# Side-chain swaps in a nanobody against a putative restriction endonuclease domain

## The starting interface

The target is a bacterial protein containing a putative restriction endonuclease domain, and the binder is a 119-residue nanobody. All structures and binding effects reported here are computed, not measured. Residues are numbered sequentially along each chain, without an antibody numbering scheme.

Target sequence: MGSPDPKPTPGPFRADQLQDGDRYELSNGHPIYCPPADPEDASRTLTGAAVIASDPEVAWAGIDAGFALTPRTLRAPDVAVAAPTDARGWREGAPSLAVEYAGVGRDEADLRVKIGELLAGGTSYAWVARLTGPRRVEVHRPGQPVQVYGSGDDLSTPGILRNPIPVDALFDRAAADRTVMRNLLQRAGYDGLDAVRAEGRSEARREGLRKGIAESILALLADRQLEVPAAARERIAACRDLAQLKTWLLAAARITDPARLFD

Starting nanobody: QVKLQESGGGLVQPGGSLRLSCASSVPILSFTAVGWYRQAPGKQRELVAGIDFLGLTNYADSVKGRFTISRDDAKNTVFLQMNSLTTEDTAVYYCNARRTTPGGEYDYWGQGTQVTVSS

Predicted structure:
């Protein structure tokens, strides 16, 4: 481990010595090189990020955002959830949820240390999504043994995410898309797609009734051989008040002067 | 499998110049620091120049002003430009790379390249 020769440069290093674009994390003053992600790992990270970011209770999520857990420890989880910020630069403190995608060639010793640093810094949930071997997510919490979840299981983070995330949604685009759709509908005030459909049916029914009554007024006046001026036709066609249209329909059955229709 | 390969050594007259290269099988940026060491016959190996991942350099007093360490991250190569050479610079020059992790510090060494300065 050490060398009898003098060291070529001093350390340990601090997070404030790094800049945007530096491909380094720091662990207790020791730089860890972080090359660009493998394309498959990057694609999976985007899938999971979309699911997490869409959650109705998530105000801020980031990909590869730097968190200064201490002055000498700077870590960038693949996906992070934290309090909203307008500030530039490294985030002080820890994310509430951190997600790591671990694929072929992942340095497992560094990953273990990174998870420990995040938890010690205040992270409530650290997830490791495994891209090799059986599909699974390892869930790390402070003071608890690792729990492992697989296909068919849900991941829950009370107080962070509103909704449980199906494990498959962190890996599988189709499952992720369904999860994102539910989350976005909830942000718009709908429990799900059925609620949207019910609102659409109600609106279509009201418009059908409006048109039917308006057409009936005109048909009744025509059958009674009462001339309807173009202005009156337009007024009837533009009316969106069903109670008003019903009143005019009843009047159309009784009046003898078309000018009295709107009275 | 970290591998370092030095090149650029040879025979040169006093006052001449040489440029050493250290090619790495992995990105230079993955190392905390890269340095050049030298060992003359019968002497202990000594640090000549170092460059860290932030680009900060240091030099042995005996080479300051004459030698310049630099790196080209796109080529995964570290260079040592040696000017105003003297016979005291005759040695085998070694590239060293240091990787610092939470698990420890690791040194990687090249095979060395001979630099001979003689009139």
């Amino acid at each position: 481990m050490g060398s009898p020769d003098p060291k070529p440069t001093p350390g340990p290093f601090r997070a404030d010595q790094l800049q945007d674009g530096d491909r380094y994390e720091l662990s207790n003053g020791h730089p860890i090189y972080c090359p660009p992600a493998d394309p498959e790992d990057a694609s999976r990270t985007l899938t999971g990020a979309a699911v997490i970011a869409s959650d109705p209770e998530v105000a801020w999520a980031g990909i590869d955002a730097g968190f200064a857990l201490t002055p000498r420890t700077l870590r960038a989880p693949d996906v992070a959830v934290a309090a909203p910020t307008d500030a530039r630069g490294w985030r002080e403190g820890a994310p509430s949820l951190a997600v790591e995608y671990a694929g072929v060639g992942r340095d497992e010793a560094d990953l273990r240390v990174k998870i420990g640093e995040l938890l010690a810094g205040g992270t409530s949930y650290a997830w490791v999504a495994r891209l090799t071997g059986p599909r699974r997510v390892e869930v790390h919490r402070p003071g608890q043994p690792v729990q492992v979840y697989g296909s068919g299981d849900d991941l829950s983070t009370p107080g962070i995410l509103r909704n449980p995330i199906p494990v498959d949604a962190l890996f599988d685009r189709a499952a992720a898309d369904r999860t994102v759709m539910r989350n976005l509908l909830q942000r718009a005030g709908y429990d799900g797609l059925d609620a949207v459909r019910a609102e659409g049916r109600s609106e279509a029914r009201r418009e059908g009734l409006r048109k039917g009554i308006a057409e009936s007024i005109l048909a009744l006046l025509a059958d009674r051989q009462l001339e309807v001026p173009a202005a009156a036709r337009e007024r009837i066609a533009a009316c969106r008040d069903l109670a008003q249209l019903k009143t005019w329909l009843l009047a159309a059955a009784r009046i003898t002067d078309p000018a009295r229709l709107f009275d | 499998q970290v591998k370092l390969q030095e090149s650029g050594g040879g025979l040169v007259q006093p006052g001449g110049s040489l440029r050493l290269s250290c090619a790495s099988s992995v990105p230079i940026l993955s190392f905390t620091a890269v340095g050049w060491y030298r060992q003359a016959p019968g002497k202990q190996r000594e640090l000549v120049a170092g460059i860290d991942f932030l680009g900060l350099t240091n030099y042995a007093d005996s080479v300051k002003g004459r030698f310049t360490i630099s790196r080209d991250d796109a080529k995964n190569t570290v260079f040592l430009q040696m000017n105003s050479l003297t016979t005291e610079d005759t040695a085998v020059y070694y590239c060293n790379a240091r990787r610092t992790t939470p698990g420890g510090e690791y040194d990687y060494w090249g095979q060395g390249t001979q630099v001979t300065v003689s009139s």

In CDR1, the nanobody's L29 and S30 lie against target Y33, and T32 touches target F13 and P31. In CDR2, F53 sits among target F13, L18, Y24 and P31, with L54 alongside. CDR3 reaches target H30 and I32, while framework residues meet the target's N-terminal loop from D5 to P8.

Each design is compared with the parent sequence, meaning the best one found up to that point. Swaps always refer to nanobody positions.

## The CDR1 edge and the CDR3 tip

The first design, S30->L, replaces a small polar CDR1 residue that rests on target Y33. The predicted result is weaker binding than the parent sequence. The variant has no reliable pose, so crowding of the tyrosine by the larger leucine is only a possible explanation.

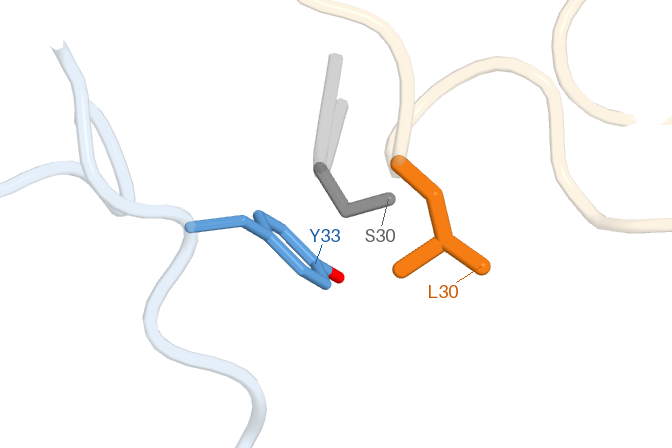
S30->L beside target Y33, with the old side chain in gray, the new one in orange and target residues in blue. In every panel, a dashed line is a polar contact in that particular model; the text goes by what most predictions agree on, which may be fewer bonds.

G103->Y adds a side chain at a CDR3 position that makes no consistent contact with the target. The variant looks like a better binder in the model and becomes the parent sequence. The tyrosine packs against target A109 and V113 and hydrogen-bonds to the backbone of target D110, while nanobody T100 gains a hydrogen bond to target H30. The ring probably helps by covering nonpolar surface that glycine cannot reach.

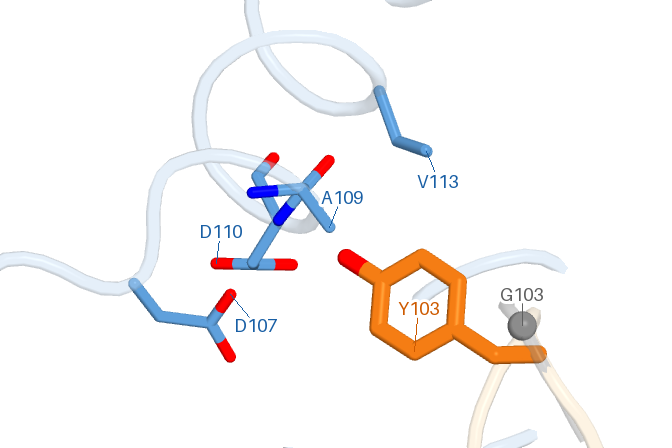
G103->Y with target D107, A109, D110 and V113.

## Contacts across the loops

T32->I + T100->S + Y103->S alters the CDR1 contact with target F13 and P31, the CDR3 hydrogen bond to target H30, and the newly added tyrosine. The model suggests that the combination hinders recognition. The isoleucine keeps target P31 but loses F13, the serine at 100 bonds to the target's P31 backbone instead of H30, and the serine at 103 finds no lasting partner. Losing the aromatic contact is a plausible cost, although the swaps cannot be separated here.

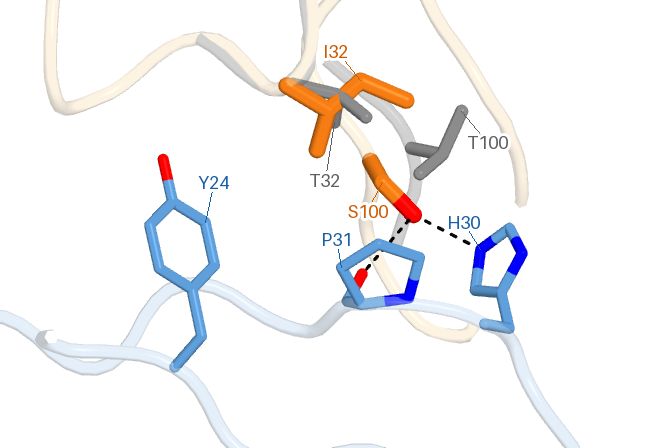
T100->S and T32->I with target Y24, H30 and P31, the old binder overlaid on the new pose.

In L29->R + N58->E + T100->G, the outgoing leucine packs on target Y33 and bonds through its backbone to target Y24. The asparagine, in CDR2, bonds to the backbone of target P8, and the threonine to target H30. With these swaps, predicted binding stays about level, and the parent sequence is retained. The arginine preserves the leucine's contacts but lies near the like charge of target R23. Positions 58 and 100 now only graze the target, the pose shifts, and nanobody Y37 leaves target D5 and P6. Gains and losses may be cancelling.

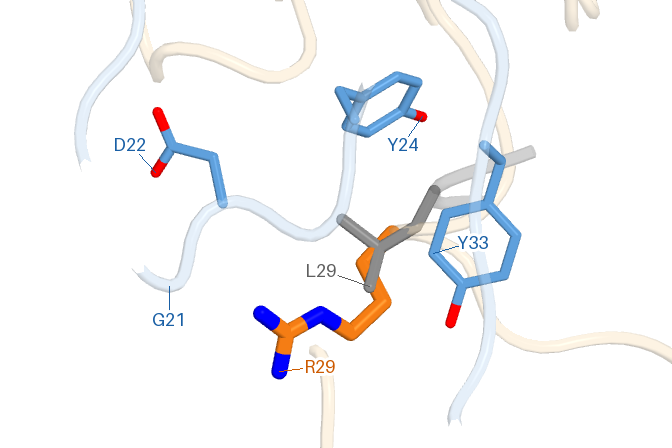
L29->R with target G21, D22, Y24 and Y33.

P102->Y replaces the CDR3 proline lying against target S27 and H30. Checked in silico, it looks like a downgrade. No dependable pose emerges. Proline restricts the backbone, so the swap may loosen the loop as well as add bulk that is hard to accommodate.

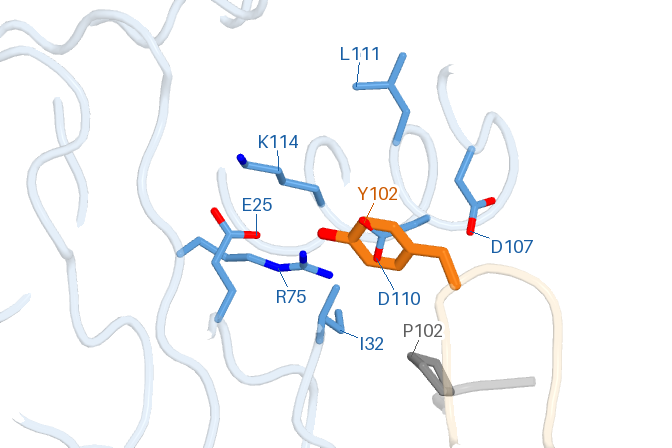
P102->Y overlaid on the earlier design's pose, with target residues including E25, I32, D107 and D110.

## The surface from target P8 to Q17

L54->V shortens the CDR2 leucine that packs on target F13 and Q17. The computed outcome is far worse than for the parent sequence. The model cannot place the variant with confidence. Valine is also hydrophobic, but it branches closer to the backbone and may lack the reach to cover the phenylalanine.

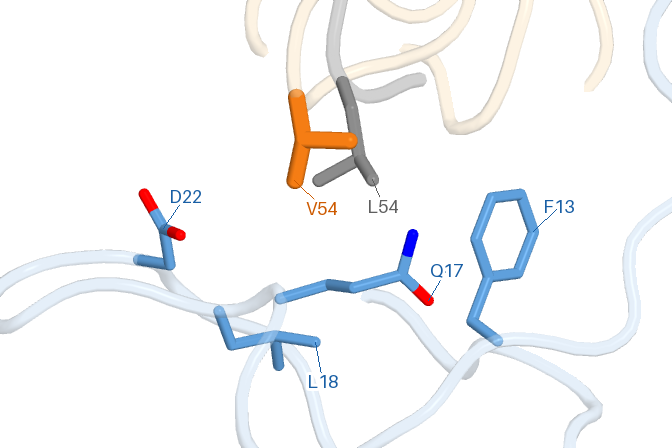
L54->V with target F13, Q17, L18 and D22.

A33->F enlarges a CDR1 alanine that touches target P8. This variant looks like a poorer binder in the prediction. Its placement is uncertain, though a phenyl ring may simply be too large where the target's loop passes within reach of a methyl group.

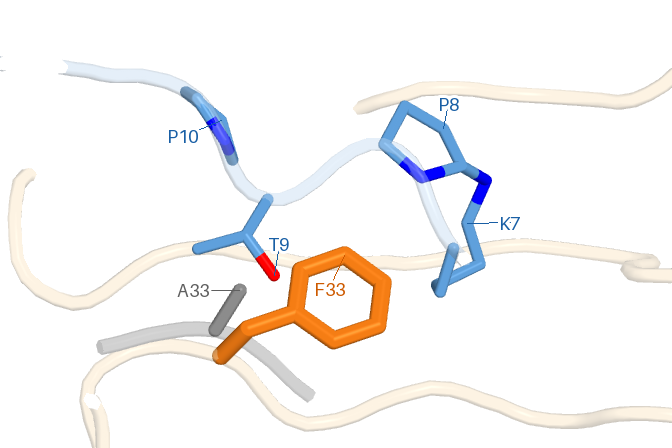
A33->F with target K7, P8, T9 and P10.

T32->I + D52->I + Y103->R changes a residue in each CDR. The threonine touches target F13 and P31, the aspartate target T9 and F13, and the tyrosine target A109, D110 and V113. The model suggests that these swaps severely impair recognition. With several changes and no trustworthy pose, the loss cannot be assigned to any one position.

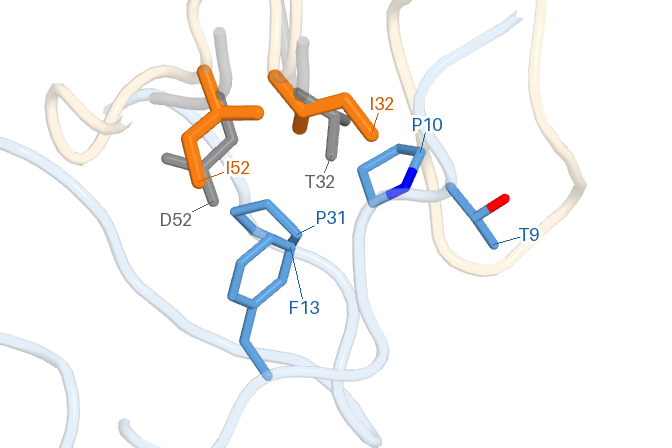
T32->I and D52->I with target T9, P10, F13 and P31.

## CDR1 and CDR3 along the target's strands

L29->R now appears alone, again replacing the leucine that contacts target Y24 and Y33. Predicted binding goes up, and the swap joins G103->Y in the parent sequence. The arginine keeps both contacts and adds a hydrogen bond to the backbone of target D22, despite the nearby target R23. Nanobody T32 and A33 also settle against target P10. A long side chain with a polar tip seems to suit this site, since it can pack and bond at once. The earlier level result suggests that N58->E and T100->G together offset this benefit.

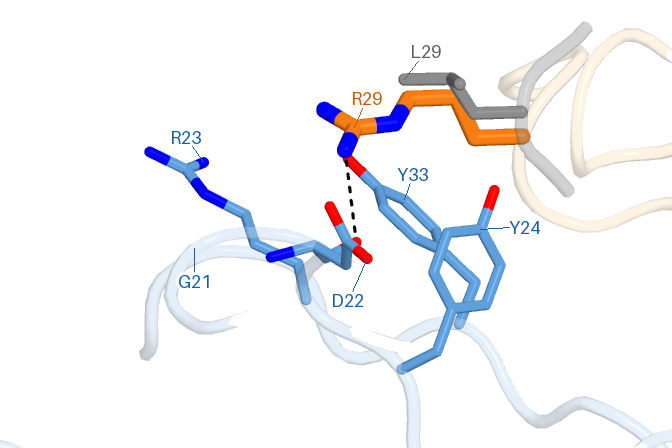
L29->R with target G21, D22, R23, Y24 and Y33.

T32->V substitutes a methyl for the hydroxyl of a threonine that now touches target P10, F13 and P31. In silico, this is a large downgrade. The pose shifts and the valine retains only target P31, while nanobody D52 loses target F13 and L54 loses target Q17. The two side chains are nearly the same size, so the cost probably reflects how the nanobody sits in this sequence context more than a lack of room.

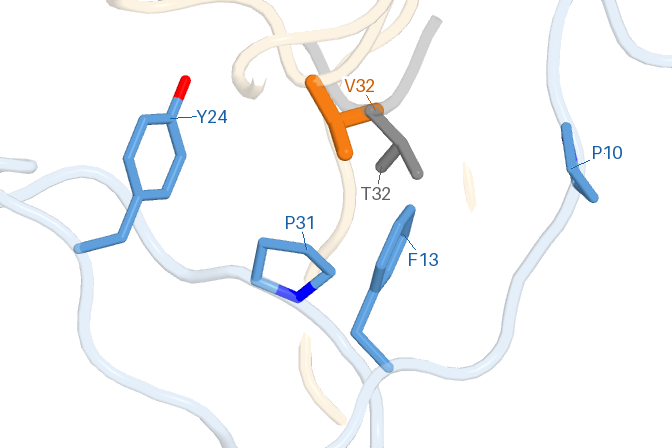
T32->V with target P10, F13, Y24 and P31.

T100->S removes a methyl from the CDR3 residue that hydrogen-bonds to target H30. The calculation places it below the parent sequence. The serine keeps that bond, so the local contacts do not explain the result. Farther away, nanobody T32 and A33 lose target P10, which may contribute.

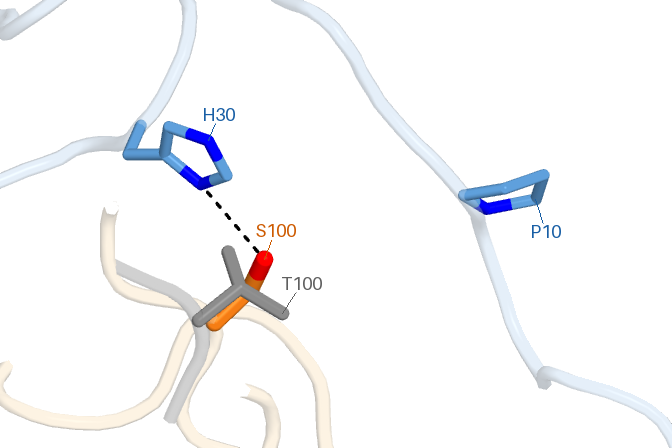
T100->S with target P10 and H30.

P102->A puts a small residue in place of the proline that meets target S27 and H30. The variant is predicted to be a worse binder. In a shifted pose, the alanine touches target R106 and forms a backbone hydrogen bond with target D107, but nanobody R29 loses target Y33 and T32 loses target F13. Since both a larger and a smaller replacement fare worse, proline's value may lie in shaping the loop.

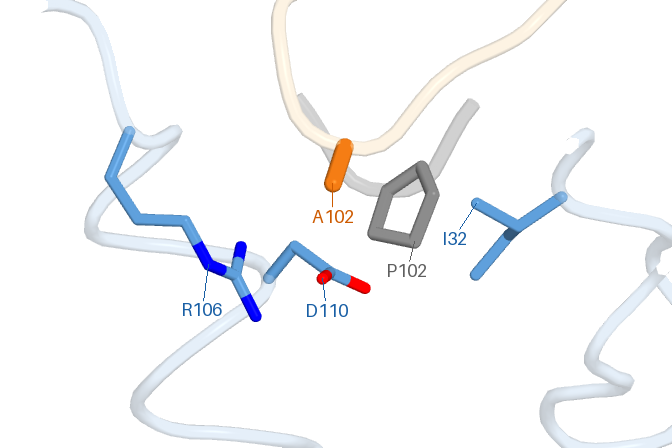
P102->A with target I32, R106 and D110, the old binder overlaid on the new pose.

## The margins of the interface

L54->Q places a polar amide where the CDR2 leucine contacts target F13 and Q17. The model suggests a sharp loss of recognition and gives no convincing pose. Taken with the valine result, this implies that the site needs both leucine's reach and its nonpolar character.

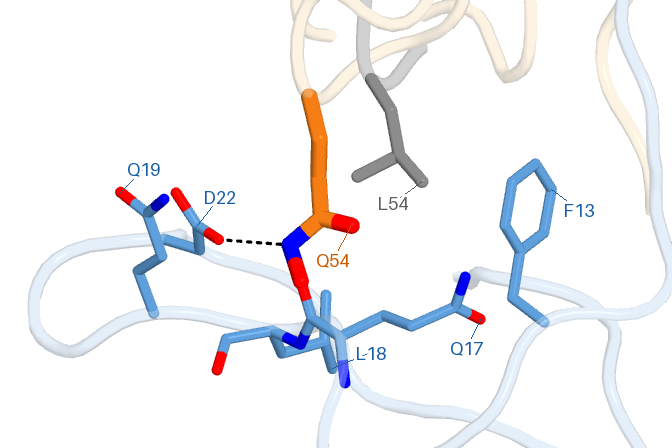
L54->Q with target F13, Q17, L18, Q19 and D22.

R29->N shortens and neutralizes the CDR1 arginine, which bonds to target D22 and Y24 and packs on target Y33. With this swap, computed binding goes down. Only the backbone bond to target Y24 survives at this position, and in the shifted pose nanobody T32 loses target P10 and F13. Asparagine appears too short to supply either the packing that leucine and arginine share or arginine's additional bond.

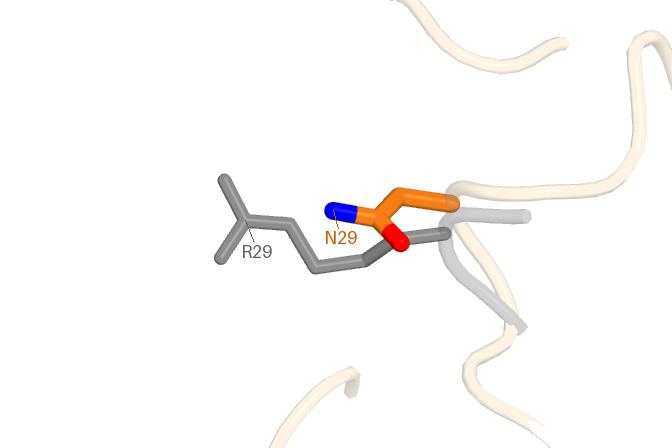
R29->N, with the old binder overlaid on the new pose and no target residue close enough to be drawn.

Y103->Q replaces the CDR3 ring, which in the current parent sequence rests on target V113. The in silico check shows a major downgrade. Glutamine only brushes target A109 and V113, and nanobody R98 loses its hydrogen bond to the backbone of target P8. A flexible polar chain seems a poor substitute for a broad aromatic surface, consistent with the designs carrying glycine, serine or arginine here.

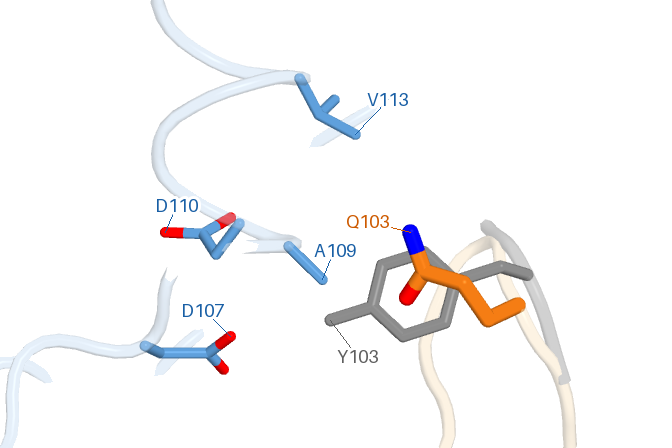
Y103->Q with target D107, A109, D110 and V113.

## The central face and the N-terminal loop

T32->V + N58->W + T100->S changes the threonine against target P10, F13 and P31, an asparagine that now barely reaches target P8, and the threonine bonded to target H30. The predicted result is stronger binding, and all three swaps are carried forward. The pose shifts, with the tryptophan packing on target P8 and the valine keeping all of threonine's partners. The serine retains its bond to target H30, packs on target H30 and I32, and pairs backbone to backbone with target Y33. Nanobody R29 forms a salt bridge with target D22.

T32->V and T100->S are each unfavorable alone in the same parent sequence, so the effects are not additive. Aromatic rings pack well on proline, and the tryptophan may support a pose that suits the other two swaps. It is never tested alone, however, so the gain belongs to the combination.

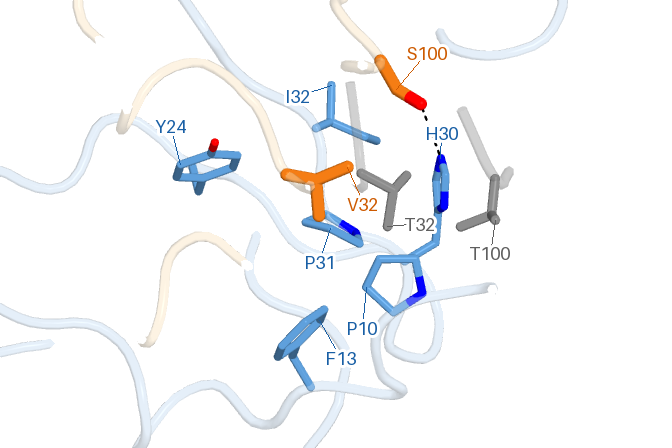
T32->V and T100->S with target P10, F13, Y24, H30, P31 and I32.

## What the target favors

The best design overall carries L29->R + T32->V + N58->W + T100->S + G103->Y. It is predicted to bind far better than the starting nanobody, with a confidently modelled interface.

Final nanobody: QVKLQESGGGLVQPGGSLRLSCASSVPIRSFVAVGWYRQAPGKQRELVAGIDFLGLTWYADSVKGRFTISRDDAKNTVFLQMNSLTTEDTAVYYCNARRSTPYGEYDYWGQGTQVTVSS

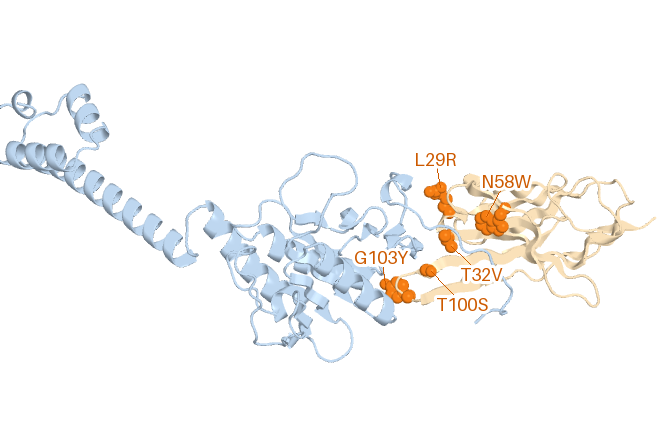
The final complex, with the target in pale blue, the nanobody in pale orange and side chains that differ from the start as orange spheres.

The predictions favor close nonpolar packing around target F13 and P31. Nanobody V32, F53 and L54 provide it, although F53 is never varied. Position 54 prefers leucine to a shorter or polar residue. Along the target's N-terminal loop, nanobody A33 touches P10, L47 and W58 cover P8, and D107 forms a salt bridge with K7.

At the edges, the models prefer a long, positively charged residue at nanobody position 29, near target D22, and a small hydroxyl-bearing residue at 100, beside target H30. They also favor proline at 102 and tyrosine at 103, which in the final pose lie against the target loop spanning G105 to D107.

The predictions argue against adding bulk at nanobody positions 30 and 33, shortening R29, or replacing L54, P102 or Y103. Valine at 32 and serine at 100 are favored only together and alongside tryptophan at 58, so neither is expected to help alone.